Q: The target is a RelE/ParE family toxin from a toxin-antitoxin system of Campylobacter ureolyticus.

Its sequence: MIIYSSRFYKELENITAFILKDSQQRALKFSDELFLKIENIPNHPLAYPEYKDNEFIRKLIYKKYVIPFEILKDDIYILGIFKNNLWSK

The starting nanobody, numbered sequentially along the chain: QVQLQESGGGLVQAGGSLRLSCAASGTFFISLSMGWYRQAPGKEREFVAAIIIGDFKLYADSVKGRFTISRDNAKNTVYLQMNSLKPEDTAVYYCAVYEITLGTGGLEYYWGQGTQVTVSS

Predicted complex (target, then binder):
Amino acid sequence: MIIYSSRFYKELENITAFILKDSQQRALKFSDELFLKIENIPNHPLAYPEYKDNEFIRKLIYKKYVIPFEILKDDIYILGIFKNNLWSK
Amino acid sequence: QVQLQESGGGLVQAGGSLRLSCAASGTFFISLSMGWYRQAPGKEREFVAAIIIGDFKLYADSVKGRFTISRDNAKNTVYLQMNSLKPEDTAVYYCAVYEITLGTGGLEYYWGQGTQVTVSS
């Protein structure tokens, strides 16, 4: 099961609000493609690279954005979304 | 192939509320991504709100805090709750369903017929 953190939603809201100022079409496409890629994580969760030195956090990369996540039993916890080098747990 | 039926428009005083509904039918393109656009006379159609996979919602700046989009997946119906209405909200409101074409990443829109919202001062 995929569980989205409140931090992820807040960060995504900020990103999409920025894109929306330029193009609603790009904001919608970005959001749909992102969620489709996240929904694919459970198919092969261990195929995703580890985030930095943390063996418990993996990452999905979509365009310029990094989406850290962790696997807890049968659940995938989506921790956030950010451009390179600015995320800390 | 997708049929969209909007309802709930009408005439309302400034400060009032309306709730728009959009029922989607058809089997090929009922997606998790639906939205609302509006068009005032002589103006371009503009984005209002959308609801996508994971119940994530996007709002135009002009309606944030006043409008709420929601969805009943069992009925393939999306709703737009419009509160604190202003005369500048007067427009034809269009429901839209959109999908991403696999492989190309293209975005295809399917539009309803529109429902008139008129806000009097």

A: All structures and outcomes here are predicted, and none is measured.

Q: Does the nanobody's S31N candidate lose affinity for the target?

A: No, predicted affinity is preserved. Neither serine nor asparagine at this CDR1 position makes a steady contact. A hydrogen bond from the binder's G54 backbone to target Y9 disappears at no evident cost. The starting design remains the baseline.

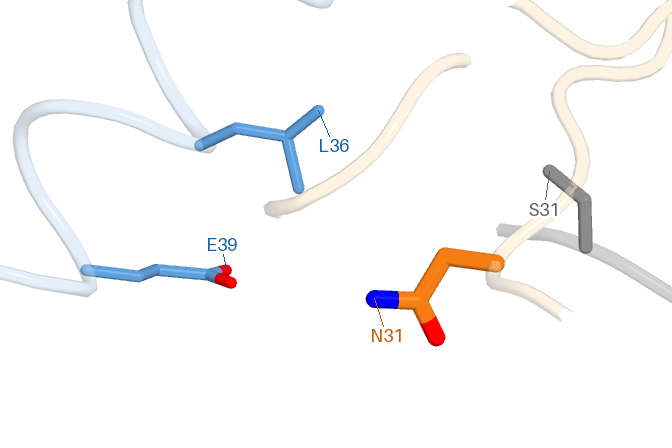
Binder substitution S31N with target L36 and E39, showing the old side chain in gray, the new in orange and target residues in blue. In every panel, a dashed line is a polar contact in that particular model; only those that persist from model to model count as bonds in the text.

Q: How does L58D with Y98R fare against the baseline?

A: It is predicted to fare far worse. In the baseline, L58 in CDR2 rests against target T16 and A27, and Y98 in CDR3 against target L28. The candidate has no reliable pose, perhaps because these largely nonpolar patches cannot compensate for burying charges.

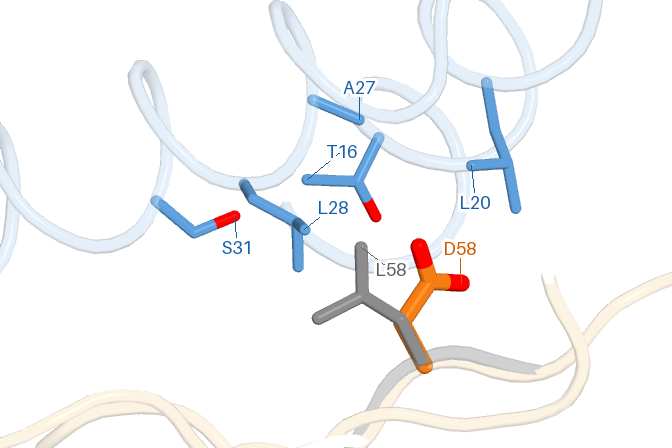
L58D, overlaid on the baseline pose, with target T16, L20, A27 and L28.

Q: Is binding enhanced by I100L?

A: No, modelled binding is essentially unaltered. This CDR3 isoleucine lies against target K29, D32 and E33. Leucine keeps K29 and E33, suggesting that its contact with D32 is dispensable.

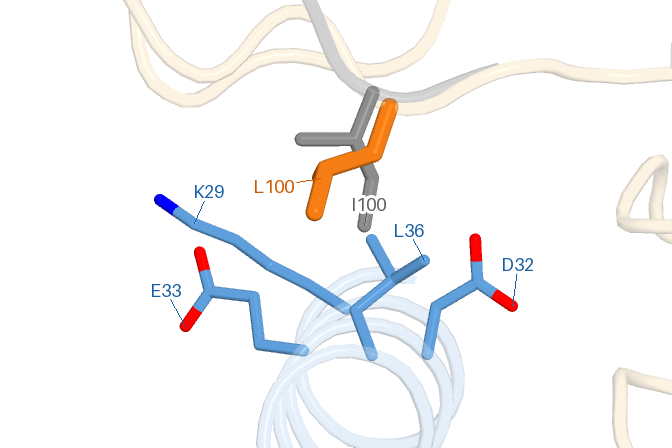
I100L with target K29, D32, E33 and L36.

Q: Does the candidate with I53F and L58I lose affinity?

A: No, computed affinity holds. In CDR2, position 53 trades target F35 and L36 for E39, while position 58 trades target T16 and A27 for L20. Both stay hydrophobic, and their packing relocates without a net gain.

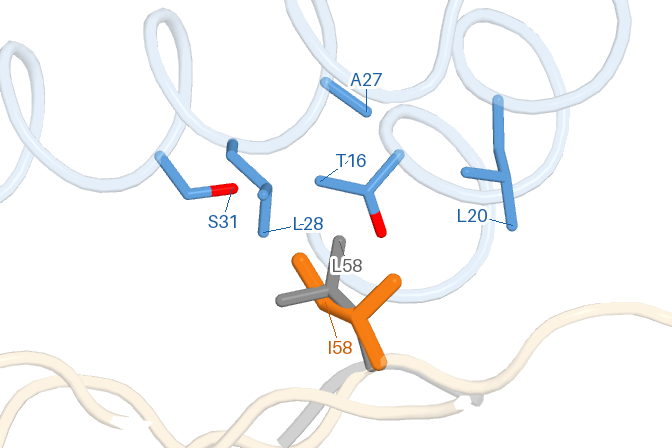
L58I with target T16, L20, A27 and L28.

Q: How does S33L with I100F compare?

A: It fares worse in the prediction. S33 in CDR1 hydrogen-bonds to target D32; leucine cannot, and leans on target L28 instead. F100 keeps target K29 and D32 but loses E33, and the binder's G105 backbone loses its bond to K29. The missing hydrogen bonds may explain the decline, though neither substitution is tested alone.

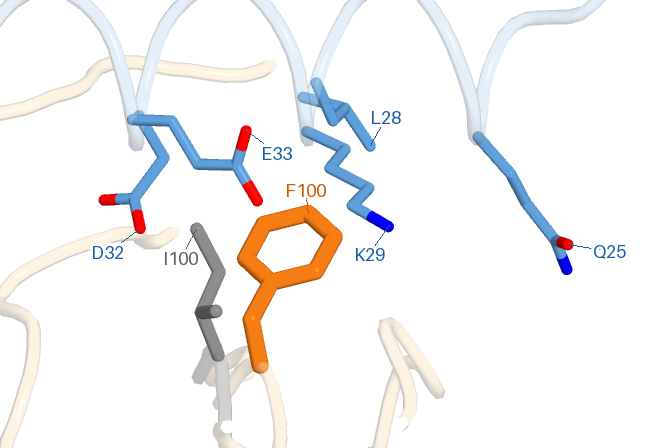
I100F with target L28, K29, D32 and E33.

Q: Does I100E enhance binding?

A: No, predicted binding stays about the same. Glutamate still lies along target K29 and E33, but drops D32 and brings a like charge close to E33. Attraction to the lysine might offset that repulsion.

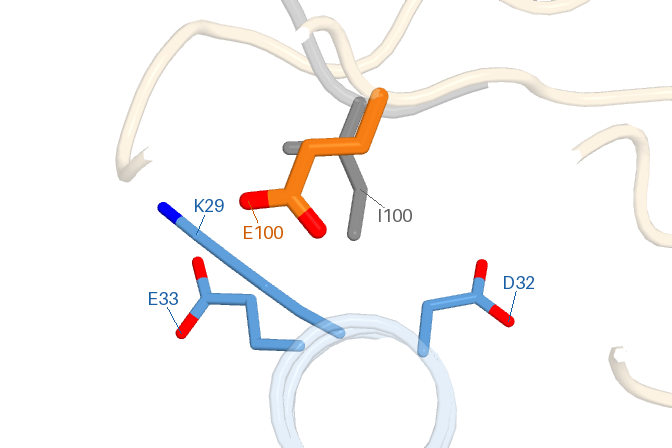
I100E with target K29, D32 and E33.

Q: Is affinity lost with A50Y and I53W?

A: Yes, the predicted loss is large. In the baseline's CDR2, A50 only grazes target L28, and I53 sits against target F35 and L36. The candidate cannot be placed with confidence. Two much larger side chains may crowd the interface, but no new contacts are available to confirm that.

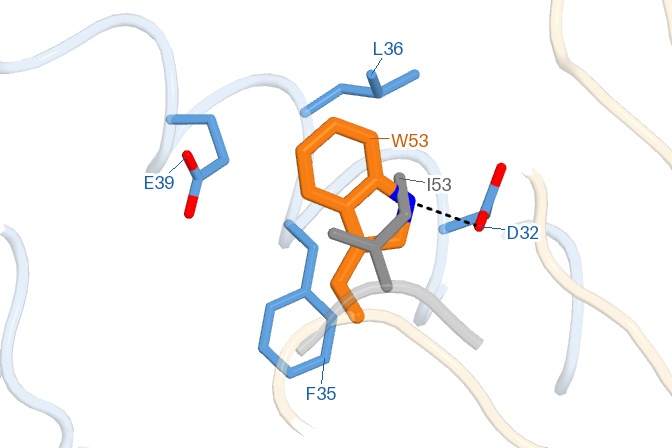
I53W with target D32, F35, L36 and E39.

Q: How does I53Y with I100L fare?

A: About equally, by prediction. Y53 keeps target F35, gives up L36 and reaches E39 with both packing and a hydrogen bond. L100 again keeps target K29 and E33 without D32. The added bond brings the pair no net advantage.

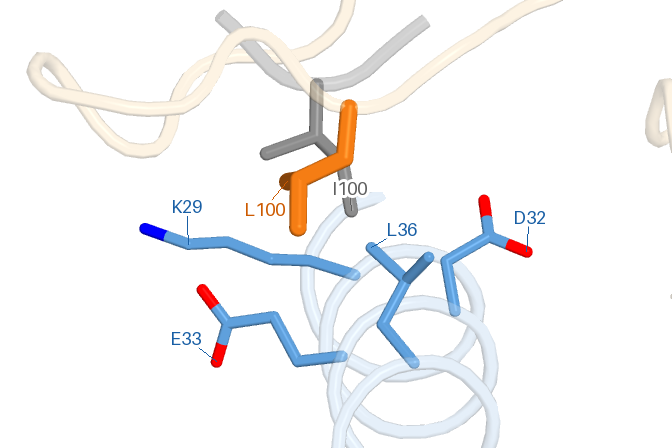
I100L with target K29, D32, E33 and L36.

Q: Is binding enhanced by I52K with F56N?

A: No, modelled binding is greatly diminished, with no dependable pose. In the baseline's CDR2, I52 meets target S31, D32 and F35, while F56 nestles among target Y9, L12, E13, T16 and F35. A charged chain and a small amide probably cannot replace such broad hydrophobic packing.

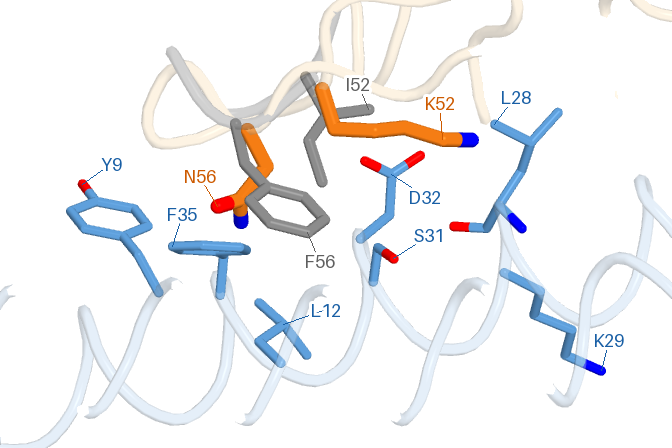
I52K and F56N, overlaid on the baseline pose, with target Y9, L12, S31, D32 and F35.

Q: Does S33R with L58V lose affinity?

A: Yes, predicted affinity falls. R33 replaces serine's hydrogen bond to target D32 with packing and a salt bridge, and V58 moves from target T16 and A27 to L20 and L28. Binder F56 gains target S31, while binder I100 loses target E33. These contacts do not clearly explain the loss, but a new salt bridge evidently guarantees nothing.

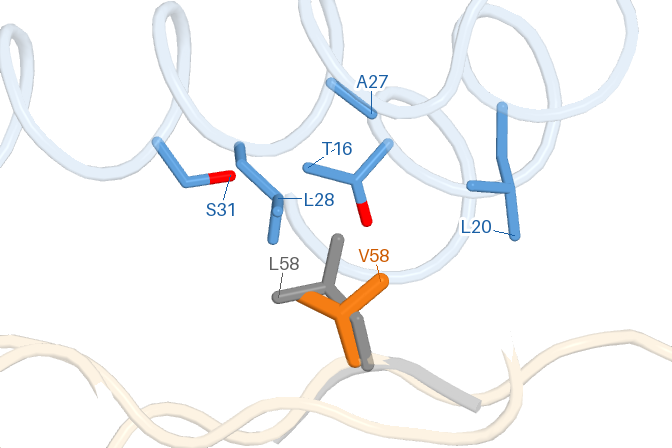
L58V with target T16, L20, A27 and L28.

Q: How does Y98W fare against the baseline?

A: It is predicted to fare far better. Tryptophan keeps tyrosine's contact with target L28 and adds a hydrogen bond to target D32. Binder L107 also gains contacts with target L28 and K29. The indole probably suits this spot because it can cover a leucine while offering its NH to the nearby carboxylate. Y98W is carried forward as the new baseline.

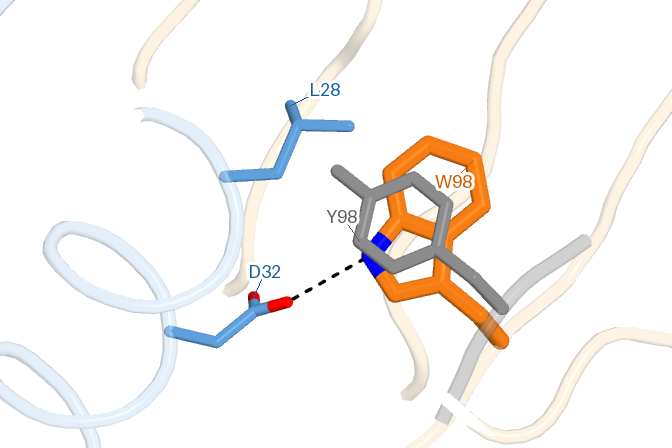
Y98W with target L28 and D32.

Q: Is binding enhanced by T104S?

A: No, it is essentially unaltered in the model. Either side chain at this CDR3 position only brushes target K29, so the methyl group seems to matter little. Binder L102 loses its contact with target E33 without apparent penalty.

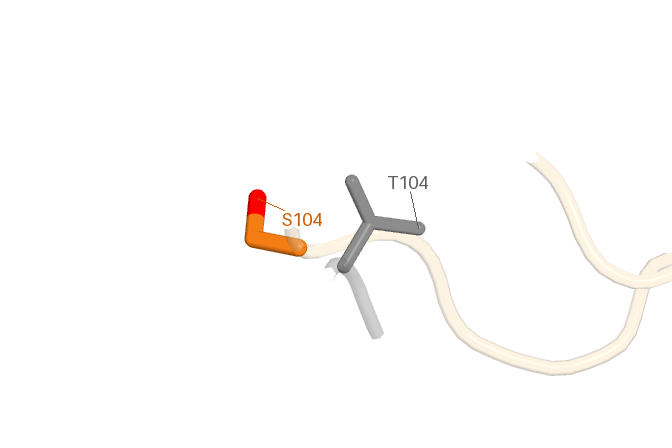
Close-up of binder substitution T104S.

Q: Does the candidate with G54W and F56T lose affinity?

A: Yes, computed affinity drops sharply, and no trustworthy pose emerges. Baseline G54 sits just within reach of target Y9 and F35, where tryptophan may not fit. Threonine also removes the F56 ring from target Y9, L12, E13, T16 and F35. Either substitution could be responsible.

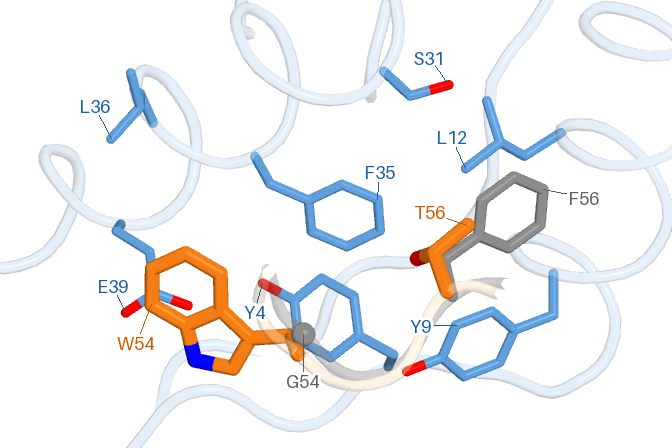
G54W and F56T, overlaid on the baseline pose, with target Y4, Y9, L12 and F35.

Q: How does G105S fare?

A: About equally in the prediction. The glycine backbone in CDR3 hydrogen-bonds to target K29, whereas serine makes only a glancing contact there. That bond appears expendable in this baseline.

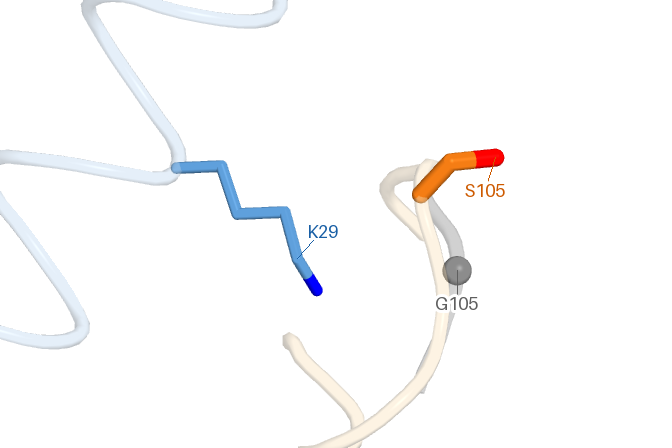
G105S with target K29.

Q: Is binding enhanced by I53H with L58I?

A: Yes, predicted binding is enhanced. H53 keeps target F35 and exchanges L36 for packing and a hydrogen bond with E39. I58 keeps target T16 and exchanges A27 and L28 for L20. New hydrogen bonds also link binder D55 to target Y9 and the binder's G103 backbone to target E33.

Histidine plausibly suits a site that is part aromatic and part acidic. Still, tyrosine's bond to E39 and L58I each appear in earlier candidates that bring no gain, so the credit belongs to the pair in this setting. Both join Y98W in the baseline.

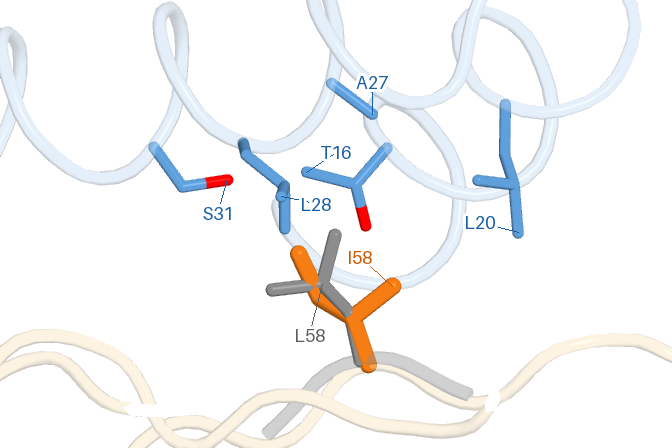
L58I with target T16, L20, A27 and L28.

Q: Does I52N with I100L lose affinity?

A: No, expected affinity is preserved. N52 keeps target F35 but releases target S31 and D32, and position 100 shifts from target D32, E33 and L36 to K29 and E33. Binder H53 loses target F35, and hydrogen bonds vanish from binder D55 to target Y9 and from the binder's T101 backbone to K29. The contacts do not explain why this costs so little.

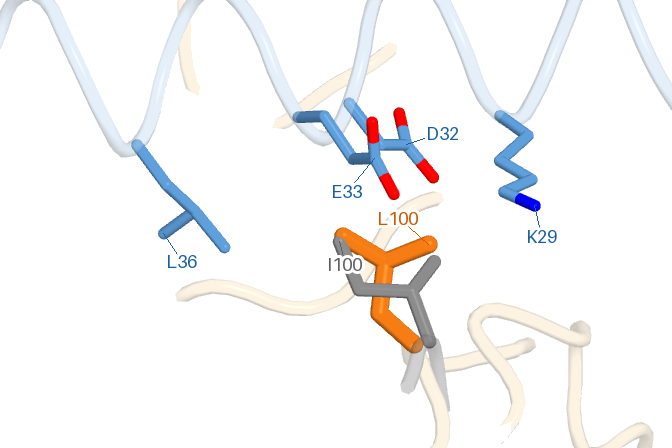
I100L with target K29, D32, E33 and L36.

Q: How does W98K with Y109L compare with the baseline?

A: It is predicted to fare far worse, with no convincing pose. The pair removes tryptophan's packing against target L28 and its bond to D32. Y109 in CDR3 only skims target Q24, Q25 and L28, so W98K is the likelier cause, though it is not isolated.

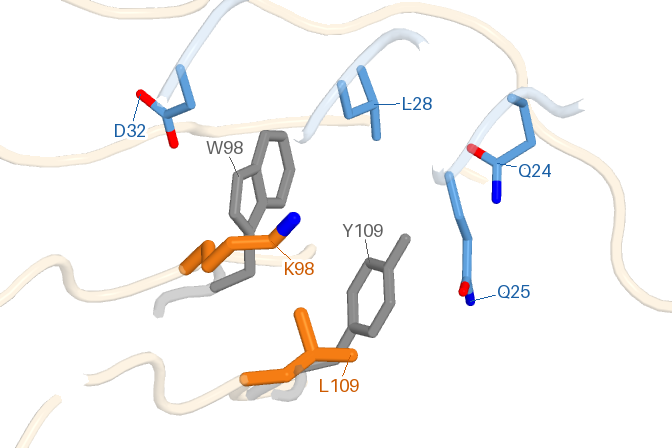
W98K and Y109L, overlaid on the baseline pose, with target Q24, Q25, L28 and D32.

Q: Does I52N with L102A enhance binding?

A: No, modelled binding is about the same. N52 again keeps only target F35, and shortening L102 in CDR3 removes its contact with target E33. Binder H53, D55 and I100 lose their links to target F35, Y9 and L36, respectively. The remaining interface apparently tolerates these losses.

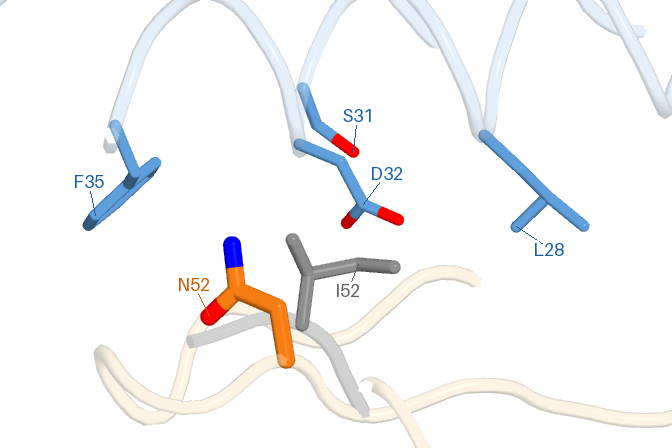
I52N with target L28, S31, D32 and F35.

Q: Is affinity lost with I58N and G105Y?

A: Yes, predicted affinity falls steeply. N58 hydrogen-bonds to target T16 but gives up packing against T16 and L20. Y105 hardly reaches target K29 and loses glycine's backbone bond to it, and the backbones of binder T101 and G103 lose theirs too. Binder L102 leaves target E33, while binder I52 gains target L28. Since G105S sheds the same glycine bond harmlessly, the lost hydrophobic packing or the wider CDR3 disturbance is a likelier explanation.

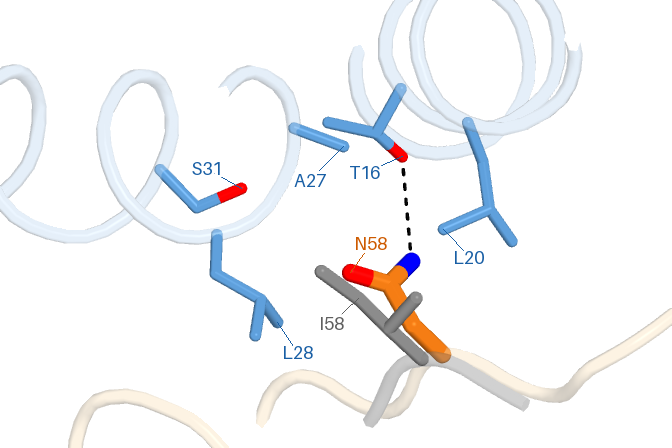
I58N with target T16, L20, A27 and L28.

Q: Which design is best overall?

A: The one carrying I53H, L58I and Y98W. It is predicted to bind far better than the start, with a confidently modelled interface.

Its sequence: QVQLQESGGGLVQAGGSLRLSCAASGTFFISLSMGWYRQAPGKEREFVAAIIHGDFKIYADSVKGRFTISRDNAKNTVYLQMNSLKPEDTAVYYCAVWEITLGTGGLEYYWGQGTQVTVSS

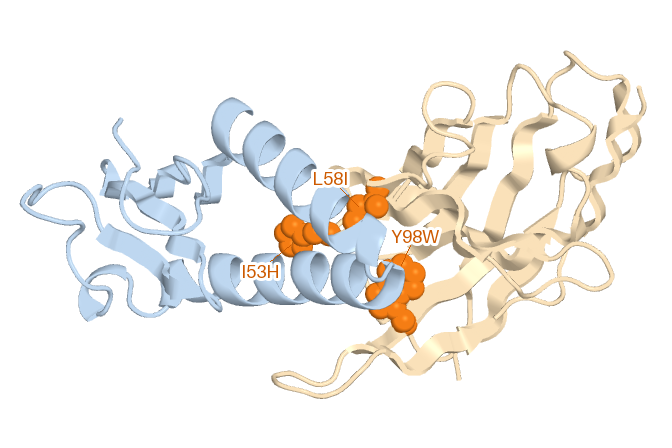
The final complex, with the target pale blue, the binder pale orange and the I53H, L58I and Y98W side chains as orange spheres.

Q: What does this target want from a binder?

A: The predictions favor hydrophobic packing along its helices, combined with hydrogen bonds to its acidic residues. The clearest preference is tryptophan at binder position 98, covering target L28 and bonding to D32, which also accepts a bond from the binder's small S33. In CDR2, they favor keeping the F56 ring among target Y9, L12 and F35, and pairing histidine at 53, beside target F35 and E39, with isoleucine at 58, against target T16 and L20.

Binder framework residues Y37 and F47 meet the patch around target Q24, and binder L107 covers target Q25, L28 and K29, though no substitution tests them. The CDR3 backbone adds bonds to target K29 and E33. Binder positions 31, 100, 102 and 104 tolerate some change, as do 52 with asparagine and 105 with serine.

The predictions disfavor candidates with a charge at 52, 58 or 98, a small polar residue at 56 or 58, or much more bulk at 33, 50, 54 or 105. Each of those warnings comes from paired substitutions, so the share owed to any one position remains uncertain.